# A minibinder for a bacterial toxin, one step at a time

A phenylalanine on a loop of the target, a bacterial toxin, offered a binder an aromatic ring to pack against, in a site otherwise rich in lysine and arginine. The starting design was a helical minibinder of 77 residues.

Target sequence: MRFNWNNEKNEKLKKTRGISFEDIVIAAENGNILDILENKSKEYKNQVILAVKFKNYIYAVPTVITENEFFLKTIFPSRKLTAKYLN

Starting binder: QSLEEELESLNEDVRYMRFDLRDDLRDYVRKNGASLEEAEAFVERTAKDNPYGPELAWLAKVSKDAEELEARLRLAQ

In silico complex, binder last:
Amino acid sequence: MRFNWNNEKNEKLKKTRGISFEDIVIAAENGNILDILENKSKEYKNQVILAVKFKNYIYAVPTVITENEFFLKTIFPSRKLTAKYLN
Amino acid sequence: QSLEEELESLNEDVRYMRFDLRDDLRDYVRKNGASLEEAEAFVERTAKDNPYGPELAWLAKVSKDAEELEARLRLAQ
Repeated sequence: MRFNWNNEKNEKLKKTRGISFEDIVIAAENGNILDILENKSKEYKNQVILAVKFKNYIYAVPTVITENEFFLKTIFPSRKLTAKYLN
Repeated sequence: QSLEEELESLNEDVRYMRFDLRDDLRDYVRKNGASLEEAEAFVERTAKDNPYGPELAWLAKVSKDAEELEARLRLAQ
């Protein structure tokens, strides 16, 4: 399974949020994708959320899954997922 | 990446983050027997002085960036 993303989004994440899609790939390689959840948002029903451990917190990564590719959309911290998986 | 694409990306982030936070509010209401008004007051009170501060600060930053970019786009049209 491959990871892909928008390169300009990734550069913005690095500059403004201190985390990147490469960090998600490293987390996956280290067994730190703790769960893959249905996106319950009405707007994004066909996407999943990766629950990713990074720096002792859980980040949510909305992701489109196609045939052989995880397309990573964005990264944001989640208090809910941190409480669920690291509490 | 065009300014319009960047704006849509930021607005999408805001929608994801708000949805994530609002699910917690619904769980709070269910677990504590609180009204929706009480849950909303909790969010407003906690936006400023609470242990959920990092998520709210992140949301505020992205929302401000989106507003600024939208204003730039309107001036260019």

Every structure and binding outcome described here was computed, and none was measured.

That phenylalanine, target F76, was touched by Y16, M17 and D20 from the binder's first helix and W58 from its third. Around it, the binder's acidic side chains formed salt bridges with target K9, K12, R17, K73 and K80. Each step made substitutions in the running best, initially the starting design, and was compared with it.

## Step 1. Positions 46 and 55

T to E at position 46 and E to M at position 55 gave a design predicted to bind more tightly. On the second helix, T46 had made no steady contact, whereas E46 packed against target R79, bringing an acid near a positive charge. On the third helix, E55 had hydrogen-bonded to target Y57 and the backbone of target R79, while M55 only grazed that patch. Binder R15 also lost its contacts with target E43 and Y44. Neither substitution could be credited alone, and both were carried forward.

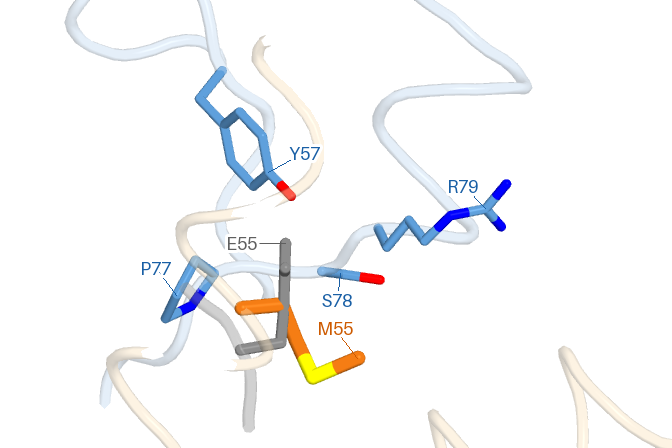
E to M at position 55 beside target Y57, P77, S78 and R79, with the old side chain gray, the new one orange and target residues blue. Dashes in these pictures mark polar contacts in a single prediction; only those that persist from model to model count as bonds in the text.

## Step 2. Positions 13 and 16

With D to L at position 13 and Y to H at position 16, both on the first helix, the binder was predicted to bind far more weakly. D13 had paired with target K9 and hydrogen-bonded to target T74, which leucine cannot do. Y16 had hydrogen-bonded to target Q47 and packed against target P62, T74 and F76. The binder adopted a different pose, with L13 against target I49 and A60, and the smaller H16 touching only target F76. Both substitutions were dropped.

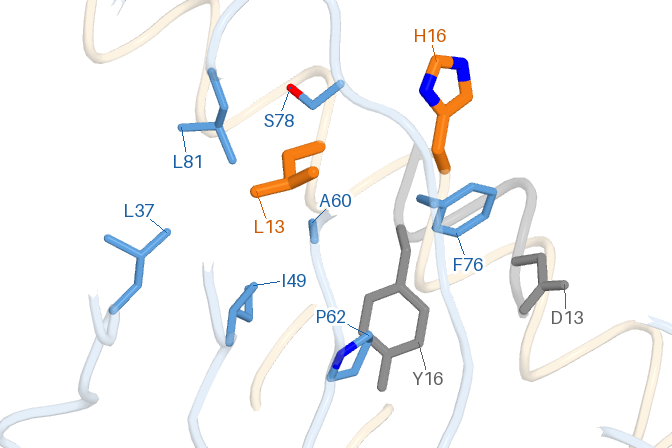
Y to H at position 16 and D to L at position 13, with target residues including I49, A60, P62 and F76.

## Step 3. Position 6

E to A at position 6 led to much weaker predicted binding. Near the start of the first helix, E6 had formed a salt bridge with target K12. Alanine has neither the charge nor the reach for this, and no reliable pose emerged, suggesting that the bridge helped hold this end of the helix. E6 stayed.

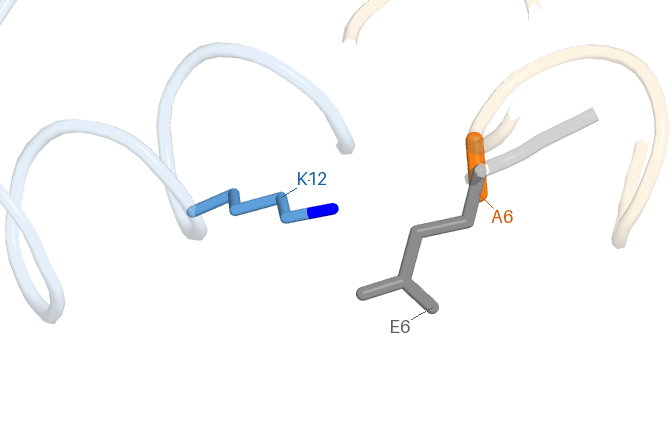
E to A at position 6, beside target K12.

## Step 4. Position 61

The variant with K to Y at position 61 was predicted to bind far more weakly. Binder K61, on the third helix, lay close to target R17, so removing its positive charge might have been expected to relieve repulsion. Yet the tyrosine variant could not be placed with confidence. The contacts did not explain why, and the lysine was kept.

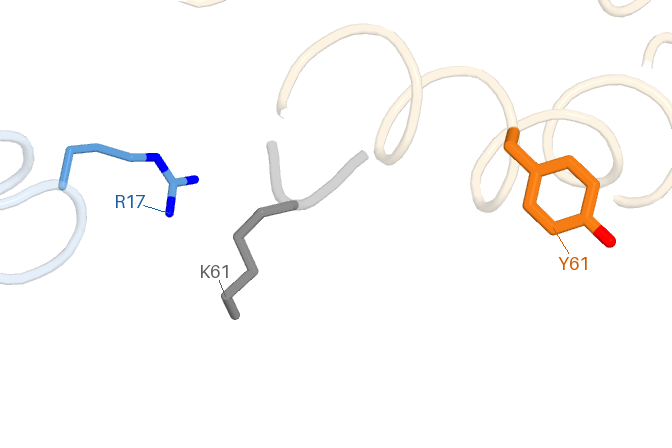
K to Y at position 61 near target R17, with the variant laid onto the earlier pose.

## Step 5. Position 9

Predicted binding weakened sharply with S to A at position 9. The serine hydroxyl, on the first helix, had hydrogen-bonded to target K9, whereas alanine made no lasting contact. The pose shifted, and binder Q1, D13 and P54 lost contacts with target E8, T74 and Y57, respectively. The hydroxyl may have helped align the helix at this stage, and S9 was retained.

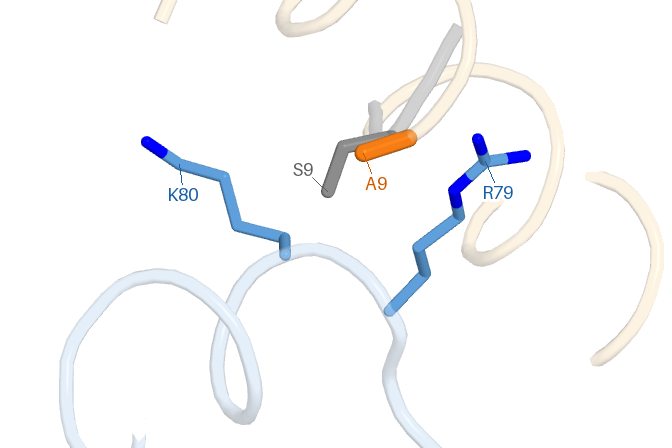
S to A at position 9, with the old binder laid onto the new pose and target R79 and K80 drawn.

## Step 6. Position 46

After E to M at position 46, the design was predicted to bind much more weakly. Binder E46 had rested against target R79. Methionine offered similar length without the charge, yet yielded no trustworthy pose. In this background, polar character beside the arginine seemed to matter more than chain length, and the glutamate remained.

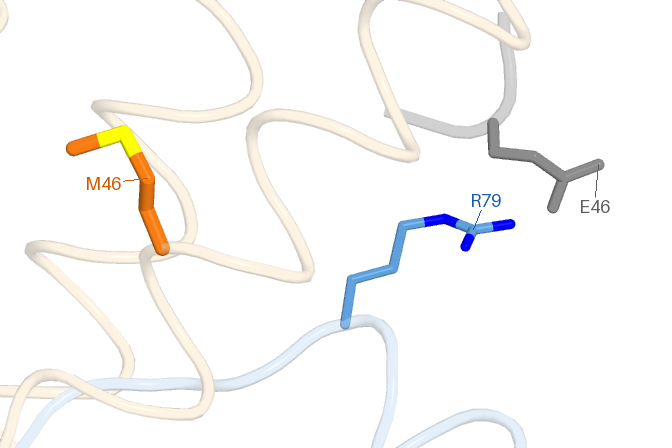
E to M at position 46 beside target R79, with the variant laid onto the earlier pose.

## Step 7. Position 6

E to Y at position 6 produced a binder predicted to bind far more weakly. The salt bridge to target K12 was no longer possible, and the pose became uncertain. A large aromatic residue had fared like the small alanine, which pointed to the missing negative charge as the common cause. The running best was unchanged.

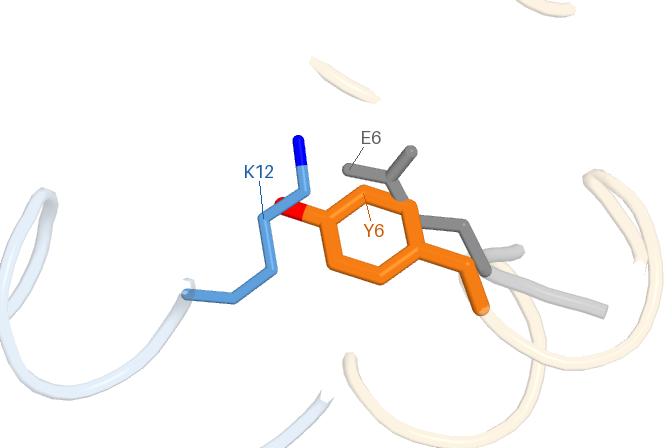
E to Y at position 6 beside target K12, with the variant laid onto the earlier pose.

## Step 8. Positions 16 and 46

Combining Y to P at position 16 with E to Y at position 46 greatly weakened predicted binding. No dependable pose was found. Proline removed the side chain that had engaged target Q47, P62, T74 and F76, and it tends to disrupt a helix. Tyrosine at position 46 removed the acid beside target R79. Either could have been responsible, and neither was kept.

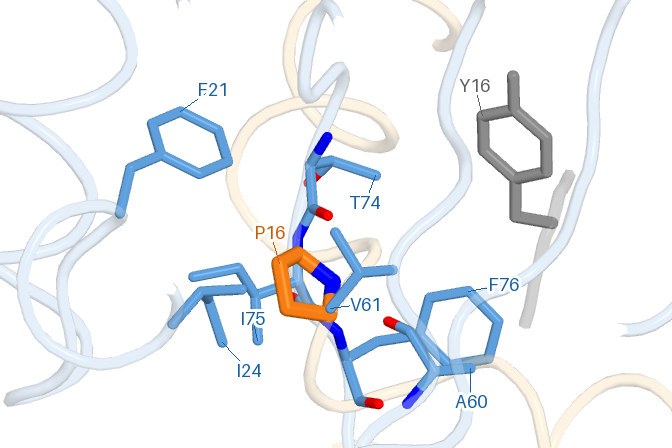
Y to P at position 16, laid onto the earlier pose, with target residues including A60, V61, T74 and F76.

## Step 9. Positions 25 and 63

L to K at position 25 and S to A at position 63 gave a design predicted to bind far more tightly. Neither position, on the first and third helices respectively, made steady contact with the target before or after. Elsewhere, binder D13 gained a salt bridge with target R17, and binder E12 exchanged a hydrogen bond to target Y44 for one to Q47 and packed against target K73. Binder Q1 and Y16 lost contacts with target E8 and T74, respectively.

The effect was presumably indirect. Alanine favors helices more than serine does, and lysine suits solvent better than leucine, but their contributions were not separated. Both entered the running best.

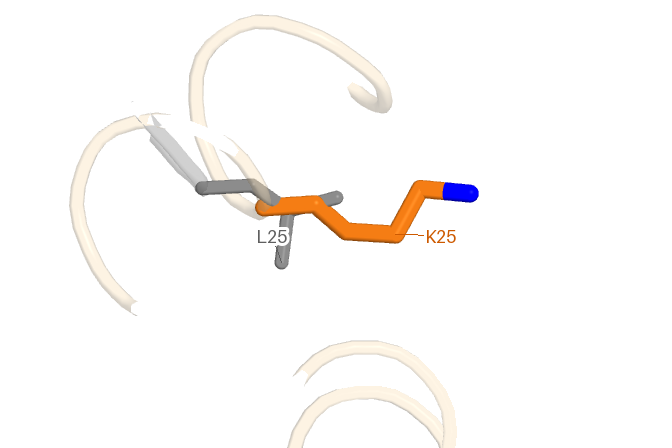
L to K at position 25, with no target residue close enough to be drawn.

## Step 10. Positions 36 and 42

With L to E at position 36 and F to W at position 42, both on the second helix, the binder was predicted to bind more weakly. Position 36 stayed clear of the target, and W42 packed against target R79 as F42 had. Binder F19 and P51 gained packing, but E12 lost its contacts with target Q47 and K73, and Y16 lost a hydrogen bond to target N39. The pair was set aside.

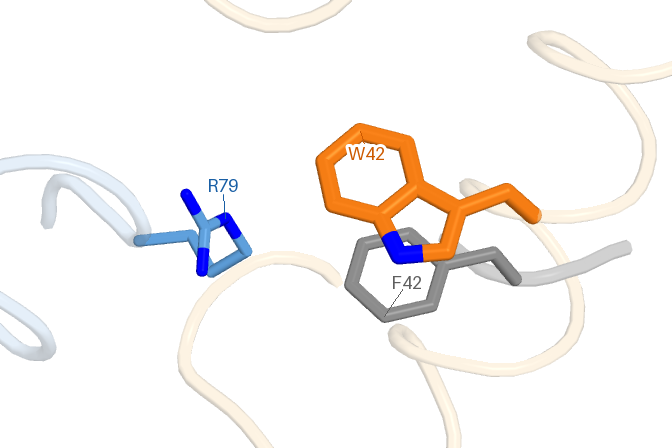
F to W at position 42, beside target R79.

## Step 11. Positions 19 and 42

Weaker predicted binding followed F to Q at position 19 together with F to W at position 42. On the first helix, F19 had packed against target K40, a contact glutamine did not maintain. W42 still met target R79, but binder E12 again lost its contacts with target Q47 and K73, and D13 lost its bridge to target R17. The larger ring, shared with step 10, may have nudged the interface, although it was never tested alone. Neither substitution was adopted.

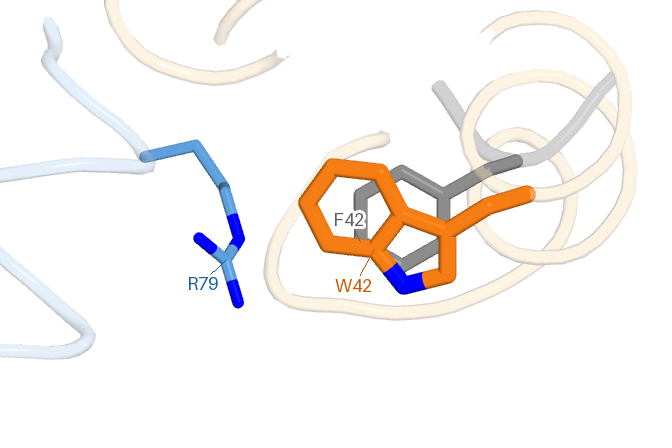
The tryptophan replacing F at position 42, shown with target R79.

## Step 12. Position 54

The design with P to E at position 54 was predicted to bind more tightly. Neither residue steadily touched the target from this spot on the third helix. Binder D23 gained packing against target K80, while E12 lost contacts with target Y44, Q47 and K73, so the contacts gave no clear explanation. Glutamate may have steadied the helix or complemented the positively charged site from a distance. It was carried forward.

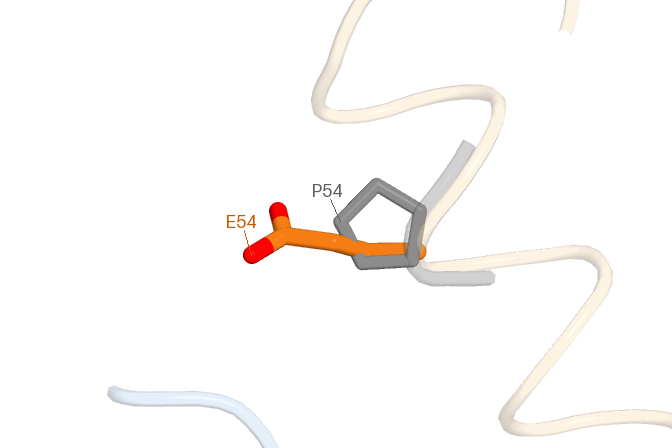
P to E at position 54, with no target residue near enough to be shown.

## Step 13. Positions 19 and 52

F to L at position 19 and Y to F at position 52 made predicted binding much weaker. Position 19 now had no steady contact with either residue, and F52, on the third helix, packed against target R79 as Y52 had. Binder S9 regained its hydrogen bond to target K9, but R15, Y16 and D23 lost packing against target Y44, I49 and K80, respectively. These conservative substitutions appeared to act indirectly, and both were discarded.

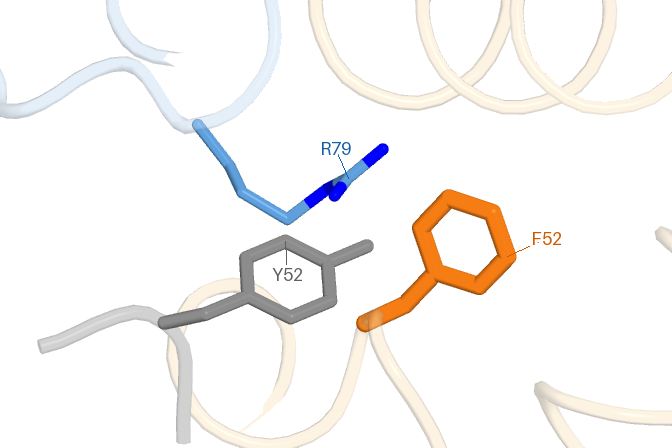
Y to F at position 52 beside target R79, with the old binder laid onto the new pose.

## Step 14. Position 24

With D to E at position 24, the binder was predicted to bind far more weakly. On the first helix, D24 had formed a salt bridge with target R79 and packed against target K80. E24 merely packed against the arginine, which paired with binder E46 instead. Since the charge was unchanged, the extra methylene probably misplaced the carboxylate. D24 was retained.

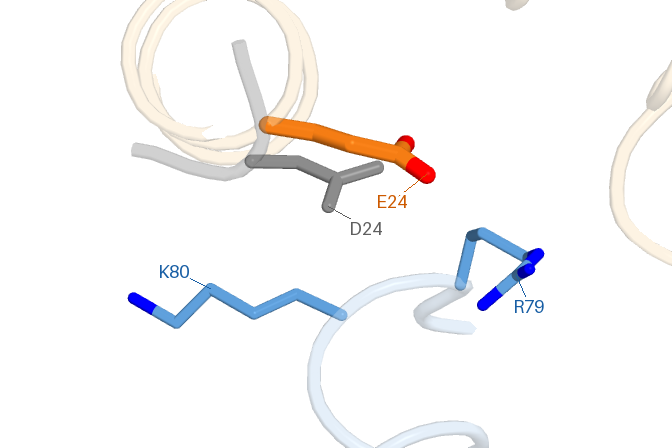
D to E at position 24, beside target R79 and K80.

## Step 15. Positions 16 and 24

A large loss of predicted binding accompanied Y to N at position 16 and D to S at position 24. Y16 had hydrogen-bonded to target N39 and Q47 and packed against target I49, P62 and F76, but the short asparagine kept only the F76 contact. The uncharged S24 touched target R79 without a salt bridge, and binder E46 again took over that pairing. Both losses plausibly contributed, and the running best stood.

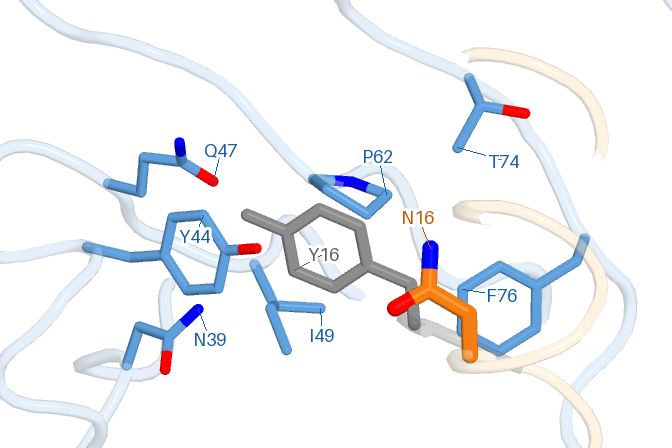
Y to N at position 16, among target residues including N39, Q47, I49, P62 and F76.

## Step 16. Positions 27 and 51

The variant carrying D to E at position 27 and P to A at position 51 was predicted to bind much more weakly. D27, on the first helix, had only brushed target K80, and E27 made no steady contact. P51, on the third, had packed against target Y57 and P77, whereas alanine reached only Y57. Binder R15, Y16 and D20 also lost packing against target Y44, I49 and S78, respectively. The proline ring may have helped seat the binder, though it was not changed alone. Neither substitution was kept.

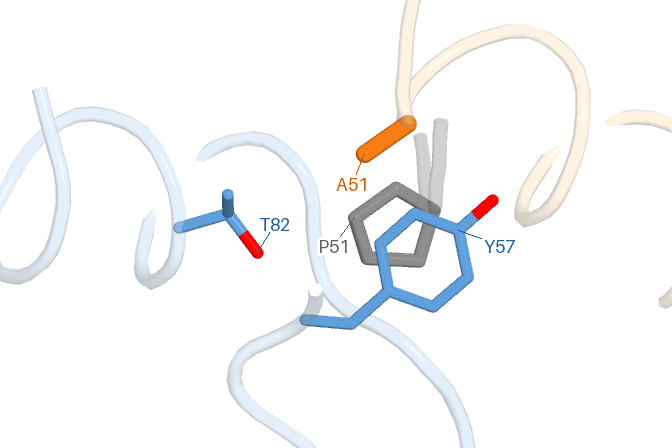
P to A at position 51 with target Y57 and T82, the old binder laid onto the new pose.

## Step 17. Position 10

L to F at position 10 was predicted to weaken binding greatly. Neither side chain made steady contact with the target. Binder N50, P51 and Y52 gained packing around target Y57 and Y59, while R15, Y16 and D20 lost the same contacts as in step 16. A bulkier residue on the first helix may have altered how the binder's helices sat together. L10 stayed.

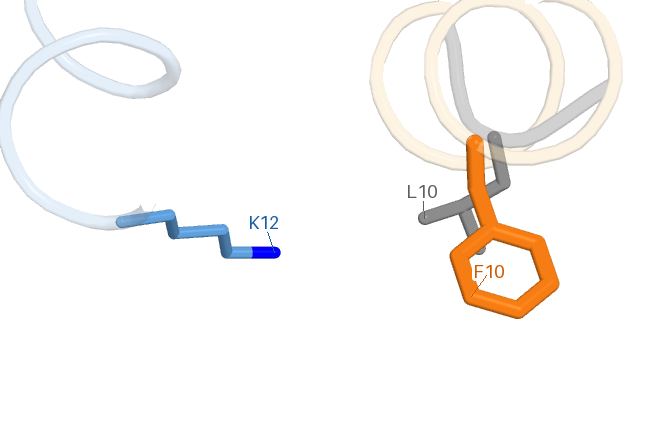
L to F at position 10, shown with target K12.

## Step 18. Positions 16 and 20

Y to M at position 16 and D to W at position 20 gave a binder predicted to bind far more weakly. M16 packed against target Y44, P62 and F76 but lacked the tyrosine's hydrogen bonds. D20, a turn further along the first helix, had hydrogen-bonded to target S78 and paired with target K80. W20 instead lay against target I49, A60, F76 and L81. The new hydrophobic packing apparently did not repay the lost polar interactions, and both substitutions were dropped.

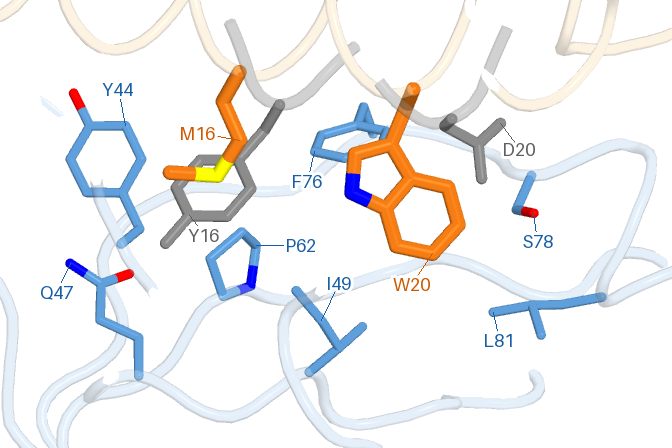
Y to M at position 16 and D to W at position 20, with target residues including Y44, I49, P62, F76, S78 and L81.

## The resulting design

The best design overall came from step 12 and differed from the start by K25, E46, E54, M55 and A63. It was predicted to bind far more tightly than the starting design, with a confidently modelled interface in which binder M55 now packed against target F76 and P77.

Final binder: QSLEEELESLNEDVRYMRFDLRDDKRDYVRKNGASLEEAEAFVEREAKDNPYGEMLAWLAKVAKDAEELEARLRLAQ

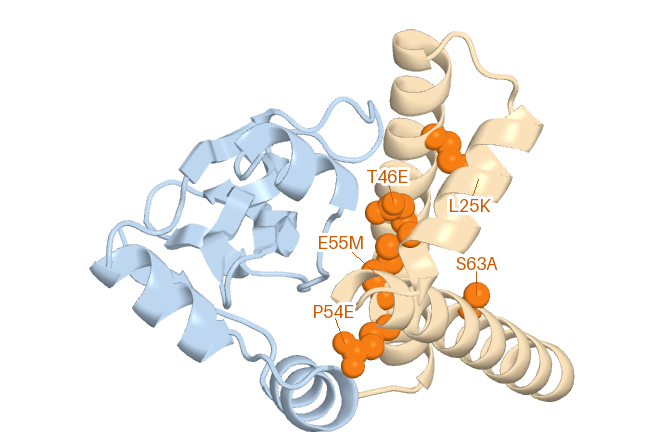
The whole final complex, with the target pale blue, the binder pale orange and the side chains that differ from the start as orange spheres.

## What this target wants from a binder

The predictions favored a nonpolar center around target F76 and P77, covered by binder Y16, M17, P51, M55 and W58. Tyrosine suited position 16, combining a packing ring with hydrogen bonds to target N39 and Q47. Every replacement there fared much worse, though always alongside another substitution.

Around that center, the predictions favored well-placed acids: binder E6 for target K12, E12 for K73, D13 for K9 and R17, D20 and D23 for K80, and D24 for R79. Binder E46, F42 and Y52 also packed against target R79. Single substitutions gave the clearest support for E6, S9, D24 and E46, and showed at position 24 that length mattered even with the charge preserved.

The predictions disfavored trading these polar groups for hydrophobic ones, or placing aromatic rings at positions 10 and 61. They favored K25 with A63, and E54, none of which steadily touched the target, so the residues supporting this interface deserved as much attention as those within it.